Researcher: The target is an AA1-like domain-containing protein from the Hyaloscypha hepaticicola/Rhizoscyphus ericae species complex, possibly a single domain of it.

Target sequence: MKFTTSLVAAATLLTTALGAPTGISARDAQQTWTITDFTISNNTDNLSSKFNFNIVDSANSSTPCYIANAYPTGTSIDARCAAPGDNGPTSNSTNPYSISWYYDSYSDQAIMEVFTYVQAAVFLYPRASTMLEGVTEDDVGPNTARWLPVG

Starting minibinder: GKKMSREHIINIAIKIVRDFLKKMPGSDKEQIKEYLKAILELLSEQQEDLDIEELLKEAEEELEEYA

Folding the sequences together gives this model.
Amino acid sequence: MKFTTSLVAAATLLTTALGAPTGISARDAQQTWTITDFTISNNTDNLSSKFNFNIVDSANSSTPCYIANAYPTGTSIDARCAAPGDNGPTSNSTNPYSISWYYDSYSDQAIMEVFTYVQAAVFLYPRASTMLEGVTEDDVGPNTARWLPVG
Amino acid sequence: GKKMSREHIINIAIKIVRDFLKKMPGSDKEQIKEYLKAILELLSEQQEDLDIEELLKEAEEELEEYA
Repeated sequence: MKFTTSLVAAATLLTTALGAPTGISARDAQQTWTITDFTISNNTDNLSSKFNFNIVDSANSSTPCYIANAYPTGTSIDARCAAPGDNGPTSNSTNPYSISWYYDSYSDQAIMEVFTYVQAAVFLYPRASTMLEGVTEDDVGPNTARWLPVG
Repeated sequence: GKKMSREHIINIAIKIVRDFLKKMPGSDKEQIKEYLKAILELLSEQQEDLDIEELLKEAEEELEEYA
């Protein structure tokens, strides 16, 4: 068993119409996520940095993720993705993503987890200390991690 | 940054999985194992000559009570 104990009922309706083993590819439909246009911005309050990036699924659907008070080399962060222009994480009940960010000072690497209710993926940012305000980080390596279907 | 030891890689992976379980506490043991393996593979891509299956076995032993 991989991570397909899922409760994704909507996808199963389509597969029953076809009736073939090829319709059992719900795991394949939960393919890898890609992070694009990762930028760090500072607000004029001079004490907060913000993450802004897109989460792109295998259907090429792009979802923006905005995280307030996030520093690449800072304390661990757990946050729900806000939409751009929100003043905080409290207003985005429609964005299904949340993230966890962990910085390891020994290796200067950061690890970001991205979650929905049913899926998670992990991304590595080597040399996190070089991620700068106002610079787009397409990444210093692959931002793609395997999507681990949780069900 | 510095090259991580096997022990350091395992410790990072365990921390990440613990954070995962806070968000997805209903995950079963196989889901946890596959996520742990993906993290170990990701961390090992930055460093050569690491045996993923041995890392996974060691990490699982430290997480054994998380099923």

How does the binder sit?

Modeller: All structures and binding outcomes here are computational estimates, and none has been measured. The binder lays two helices across the target's strands. On helix 1, H8, I12, K15, I16, F20 and K23 meet a surface that includes target D78, Y102, D104, I111, E113 and F115. On helix 2, Y35, I39, L42 and L43 reach target I111, E113, A120 and V122 to L124. Near the binder's N-terminus, K2 forms a backbone hydrogen bond with target Y106.

Researcher: Take the best design so far as the reference. Does H8Q tend to improve or spoil binding?

Modeller: It is predicted to spoil it. In helix 1, H8 hydrogen-bonds to target D104 and rests against both D104 and Y106. Glutamine keeps only the Y106 contact, so the histidine ring probably places a donor better for that carboxylate.

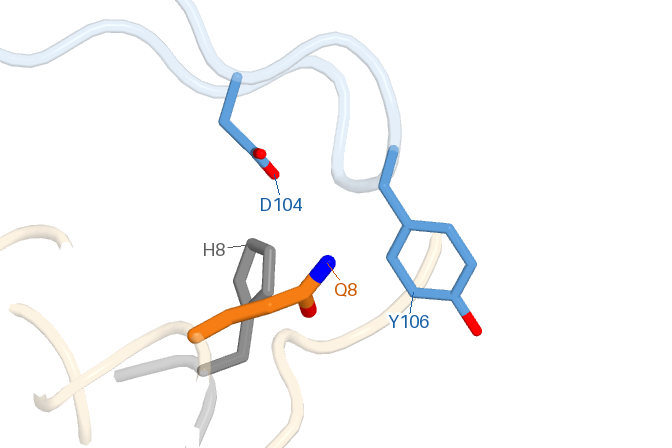
H8Q beside target D104 and Y106, with the old side chain gray, the new one orange and target residues blue. Dashes in these pictures mark polar contacts in a single prediction; only those that persist from model to model count as bonds in the text.

Researcher: What is the expected outcome of M24H?

Modeller: Likely impaired. The binder's loop residue M24 lies against target V118 and V150, whereas histidine finds no lasting contact. Binder I16 gains target Y102, but I12 loses it, and F20 loses target F115. A flexible, nonpolar chain seems to suit this spot better.

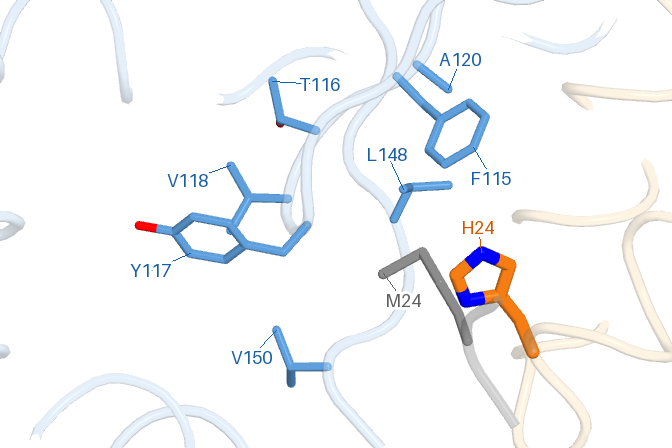
M24H near target Y117, V118 and V150.

Researcher: Judge D19Y+I32G: does binding drop?

Modeller: Yes, it drops in the prediction. Tyrosine removes a helix 1 negative charge beside target E113 and reaches target I77, D78 and F115. However, binder H8 sits less closely against target D104, and F20 loses target F115. Position 32 has no stable target contact either way, though glycine may weaken helix 2. Neither change can be blamed alone.

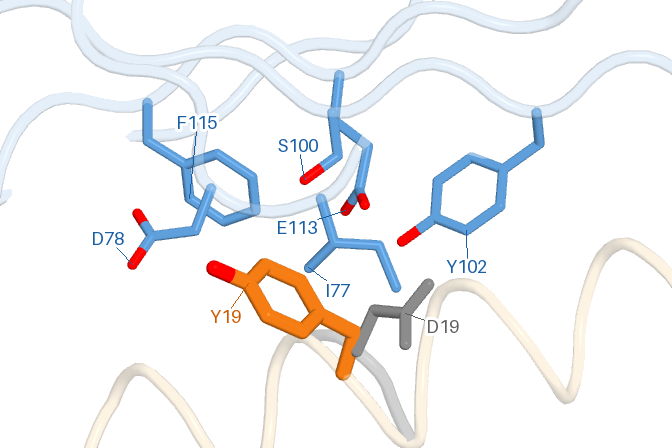
D19Y near target I77, D78, E113 and F115.

Researcher: What does K23D do to affinity?

Modeller: It lowers predicted affinity sharply. K23, on helix 1, forms a salt bridge with target D78 and leans on F115. Aspartate does neither, and presumably brings an unwelcome negative charge toward D78.

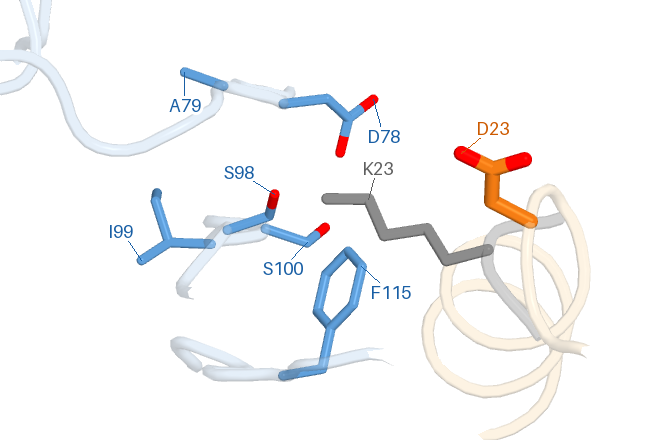
K23D near target D78 and F115.

Researcher: Is K23R+Q31S bad news for binding?

Modeller: Neither good nor bad, by the prediction. Arginine keeps the target D78 bridge and F115 contact, and adds a bridge to E113. In helix 2, Q31 only grazes target V150, while serine meets P149. The binder shifts, gaining contacts with target Q109 and Y102 but losing its hydrogen bonds to Y106 and D104. These may cancel out, and the reference stays.

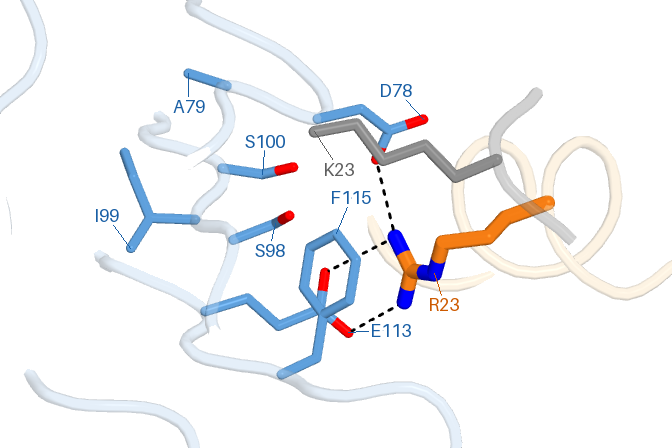
K23R near target D78, E113 and F115.

Researcher: Is binding diminished with E34L?

Modeller: Yes, modelled binding is diminished. E34, on helix 2, has no consistent target contact, and leucine merely brushes target R146 as the binder repositions. The contacts don't explain the loss.

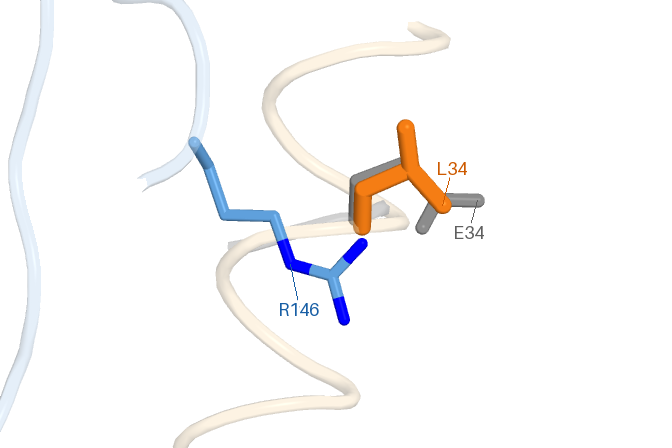
E34L near target R146, with the old binder laid onto the new pose.

Researcher: Does K23E+D28E help or hurt?

Modeller: It is expected to hurt. Glutamate at 23 gives up target D78 and F115, while loop position 28 stays off the interface with either side chain. The changes come together, but the result agrees with K23D: this site seems to want a positive charge.

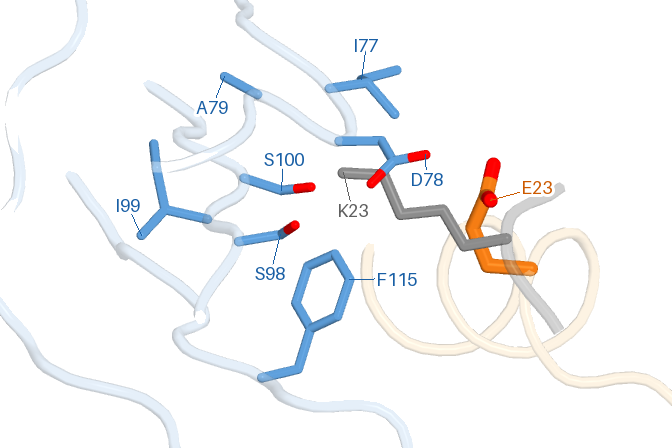
K23E near target D78 and F115.

Researcher: How should E30K+L42V compare with the reference?

Modeller: Binding is likely weaker. In helix 2, L42 spans target V122, F123 and L124, but the shorter valine reaches only V122. Position 30 makes no lasting contact before or after. The binder moves, and K23 gains a hydrogen bond to target S100. Lost nonpolar contact is a plausible cause, although E30K may contribute.

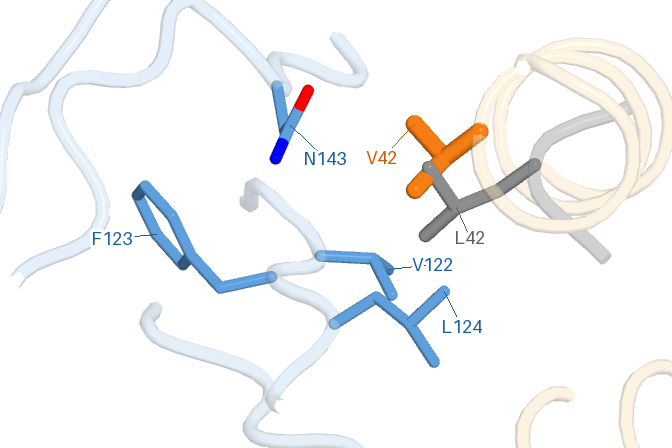
L42V near target V122, F123 and L124.

Researcher: Does binding fall with M4R+F20I?

Modeller: Yes, it is predicted to fall. The binder's loop residue M4 rests on target S107, whereas arginine just skims Y106. At 20, isoleucine keeps target F115 but loses A120. The binder settles differently, picking up contacts with target E113, R146 and L148, while Y35 loses its hydrogen bond to E113 and L43 leaves target I111. The two changes' effects can't be separated.

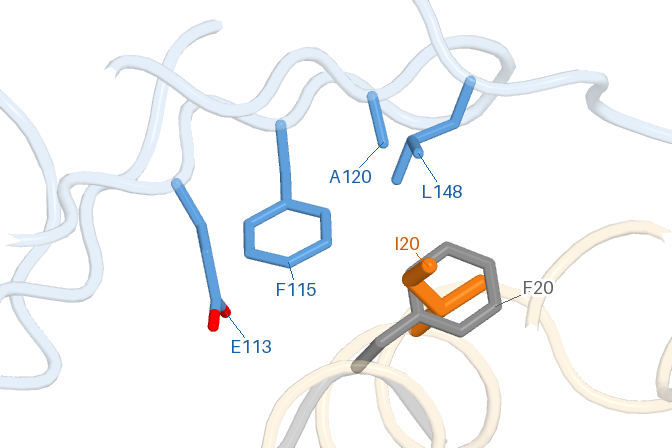
F20I near target F115 and A120.

Researcher: What does L42I do to affinity?

Modeller: It lowers the computed affinity. Isoleucine keeps target V122 and L124 but misses F123. The binder also shifts, loosening H8 against target D104. Since isoleucine is as large and nonpolar as leucine, shape appears to matter here.

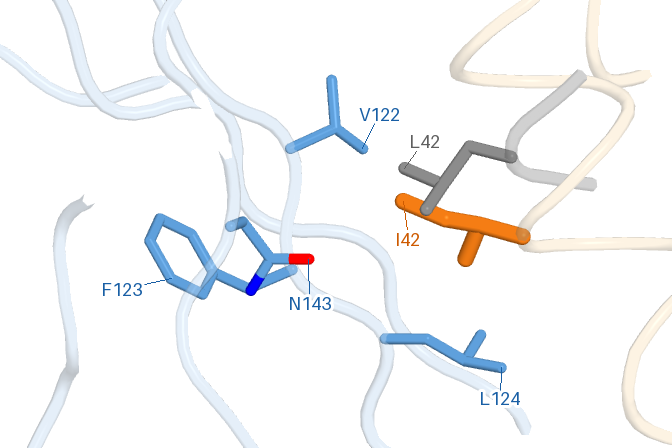
L42I near target V122, F123 and L124.

Researcher: Is G1P+L42N good or bad news?

Modeller: Very bad news for predicted binding. In the reference, binder G1 lightly touches target Y106, S107 and D108. This candidate has no reliable bound arrangement, so its contacts can't be read. A polar amide would plausibly suit L42's nonpolar patch poorly, but the proline may share the blame.

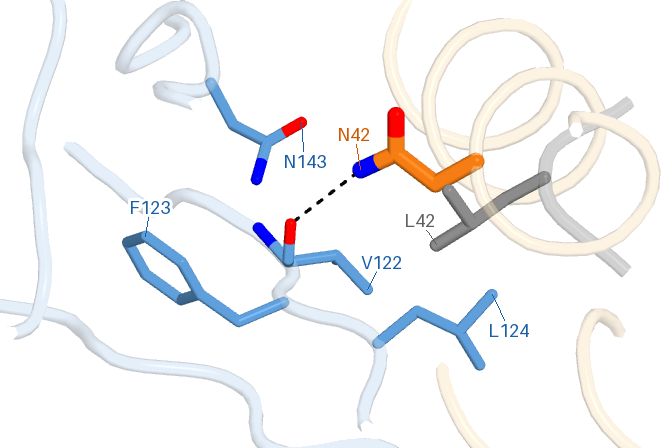
L42N with target V122, F123 and L124.

Researcher: Is binding weakened by I16L+Q47T?

Modeller: No, it is predicted to be enhanced. Leucine meets the same target residues as isoleucine, I111 and E113, and loop position 47 remains off the interface. Binder D19 gains a hydrogen bond to target S100. Leucine may seat helix 1 better, but neither change is isolated. Both carry forward into the new reference.

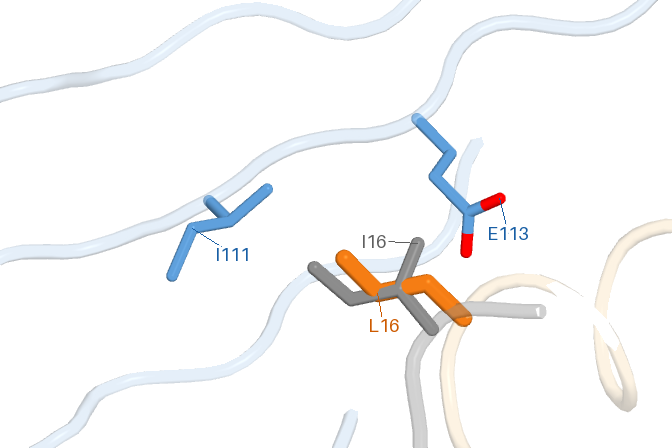
I16L near target I111 and E113.

Researcher: Does L43K improve or spoil binding?

Modeller: It spoils predicted binding badly. L43, on helix 2, sits against target I111, and with lysine there is no trustworthy model of the complex. The likely problem is putting a charge against that nonpolar side chain.

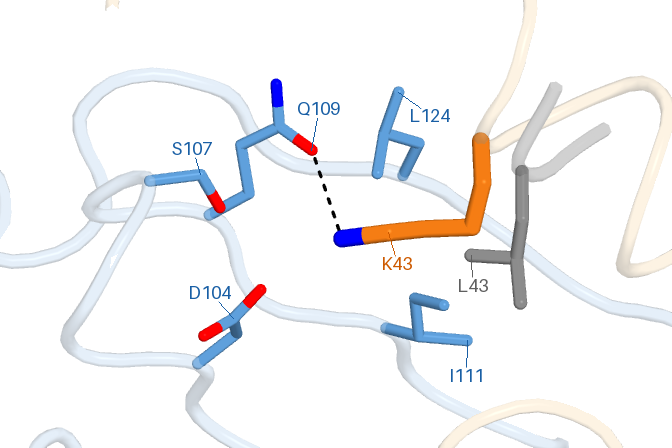
L43K with target Q109, I111 and L124.

Researcher: What is expected from A38I?

Modeller: Probably weaker binding than the reference. On helix 2, alanine hardly reaches target R146, while isoleucine presses against it. Meanwhile, binder D19 loses its hydrogen bond to target S100, and M24 loses target V118. The added bulk may disturb the fit elsewhere.

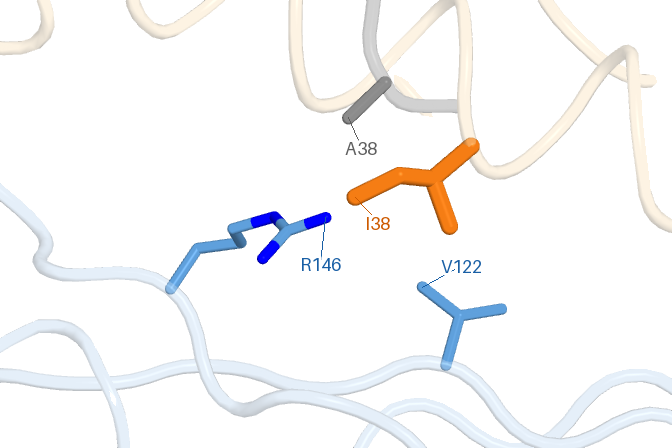
A38I near target V122 and R146.

Researcher: Does binding drop with M24F?

Modeller: Yes, modelled binding drops. In this reference, M24 lies along target Y117, V118 and Q119. Phenylalanine keeps Y117 but trades the others for F115 and L148, and binder Y35 gains target V122. As with histidine, a rigid ring seems to follow this target loop less well than methionine.

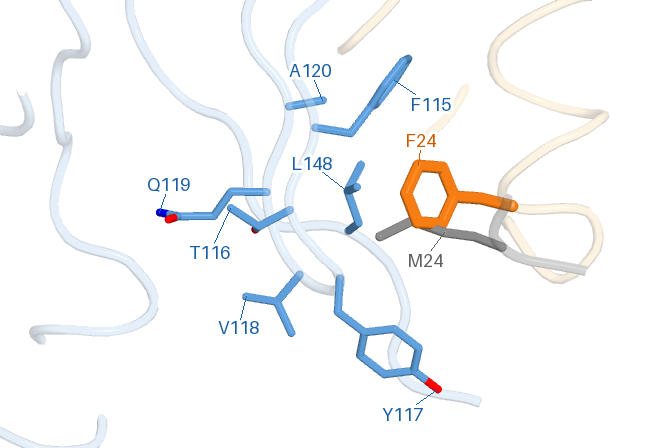
M24F near target F115, Y117, V118, Q119 and L148.

Researcher: And what does Y35W do to affinity?

Modeller: It is predicted to lower it. Y35, on helix 2, hydrogen-bonds to target E113 and lies against E113 and A120. Tryptophan keeps all that and adds target A121, V122 and L148. The contacts don't account for the decline, and touching more of the target need not mean a better fit.

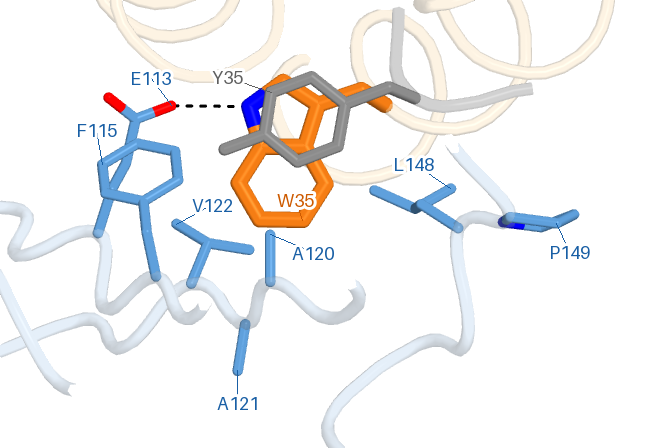
Y35W near target E113, A120, A121, V122 and L148.

Researcher: Is D19N bad news for binding?

Modeller: No, the prediction is good news. D19 hydrogen-bonds to target S100 but sits near the like-charged E113. Asparagine keeps the S100 bond and adds one to E113, although binder F20 loses target F115. A similarly sized neutral amide probably turns repulsion into attraction. Tyrosine also removes the charge, in a candidate that fares worse, but it is bulkier and comes with I32G. D19N carries forward.

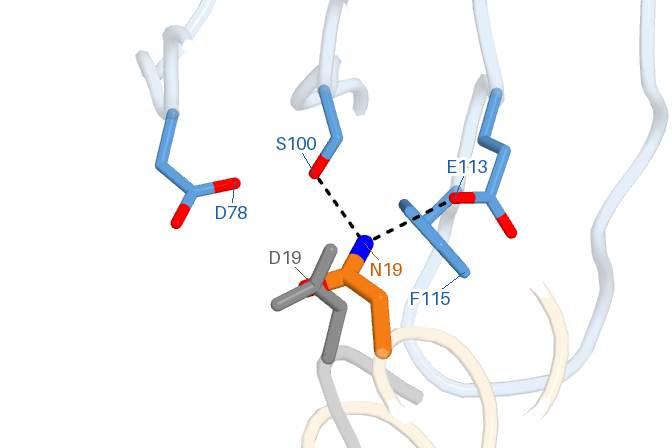
D19N near target S100 and E113.

Researcher: Which design is best overall?

Modeller: The one carrying I16L+D19N+Q47T. It is predicted to bind better than the starting design, and its interface is modelled with confidence.

Its sequence: GKKMSREHIINIAIKLVRNFLKKMPGSDKEQIKEYLKAILELLSEQTEDLDIEELLKEAEEELEEYA

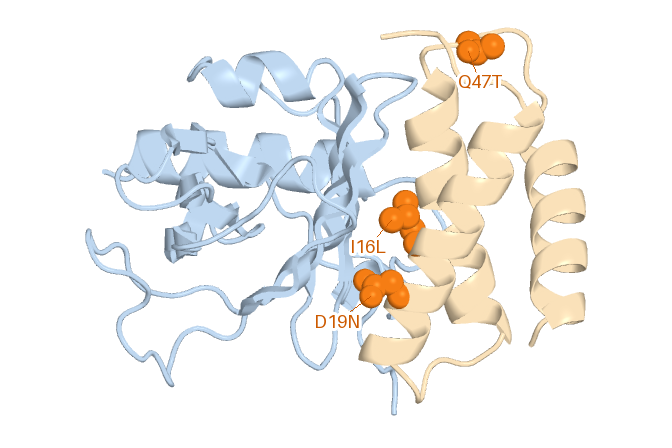
The whole final complex, with the target pale blue, the binder pale orange and side chains that differ from the start as orange spheres.

Researcher: What does this target want from a binder?

Modeller: The predictions favor polar partners for its acidic residues: histidine at binder position 8 for target D104, asparagine at 19 for S100 and E113, and tyrosine at 35 for E113. Position 23 calls for a positive charge facing target D78, with lysine retained and arginine comparable in a paired change.

They also favor well-shaped nonpolar side chains: leucine at 42 across target V122 to L124, leucine at 43 against I111, and methionine at 24 along Y117 to Q119. The best design has leucine at 16 and phenylalanine at 20 too, though neither is assessed alone.

They argue most strongly against aspartate at 23 and lysine at 43. They also discourage an acid at 19, rings at 24, beta-branched replacements and probably polar ones at 42, and extra bulk at 35 or 38, even where it adds contact.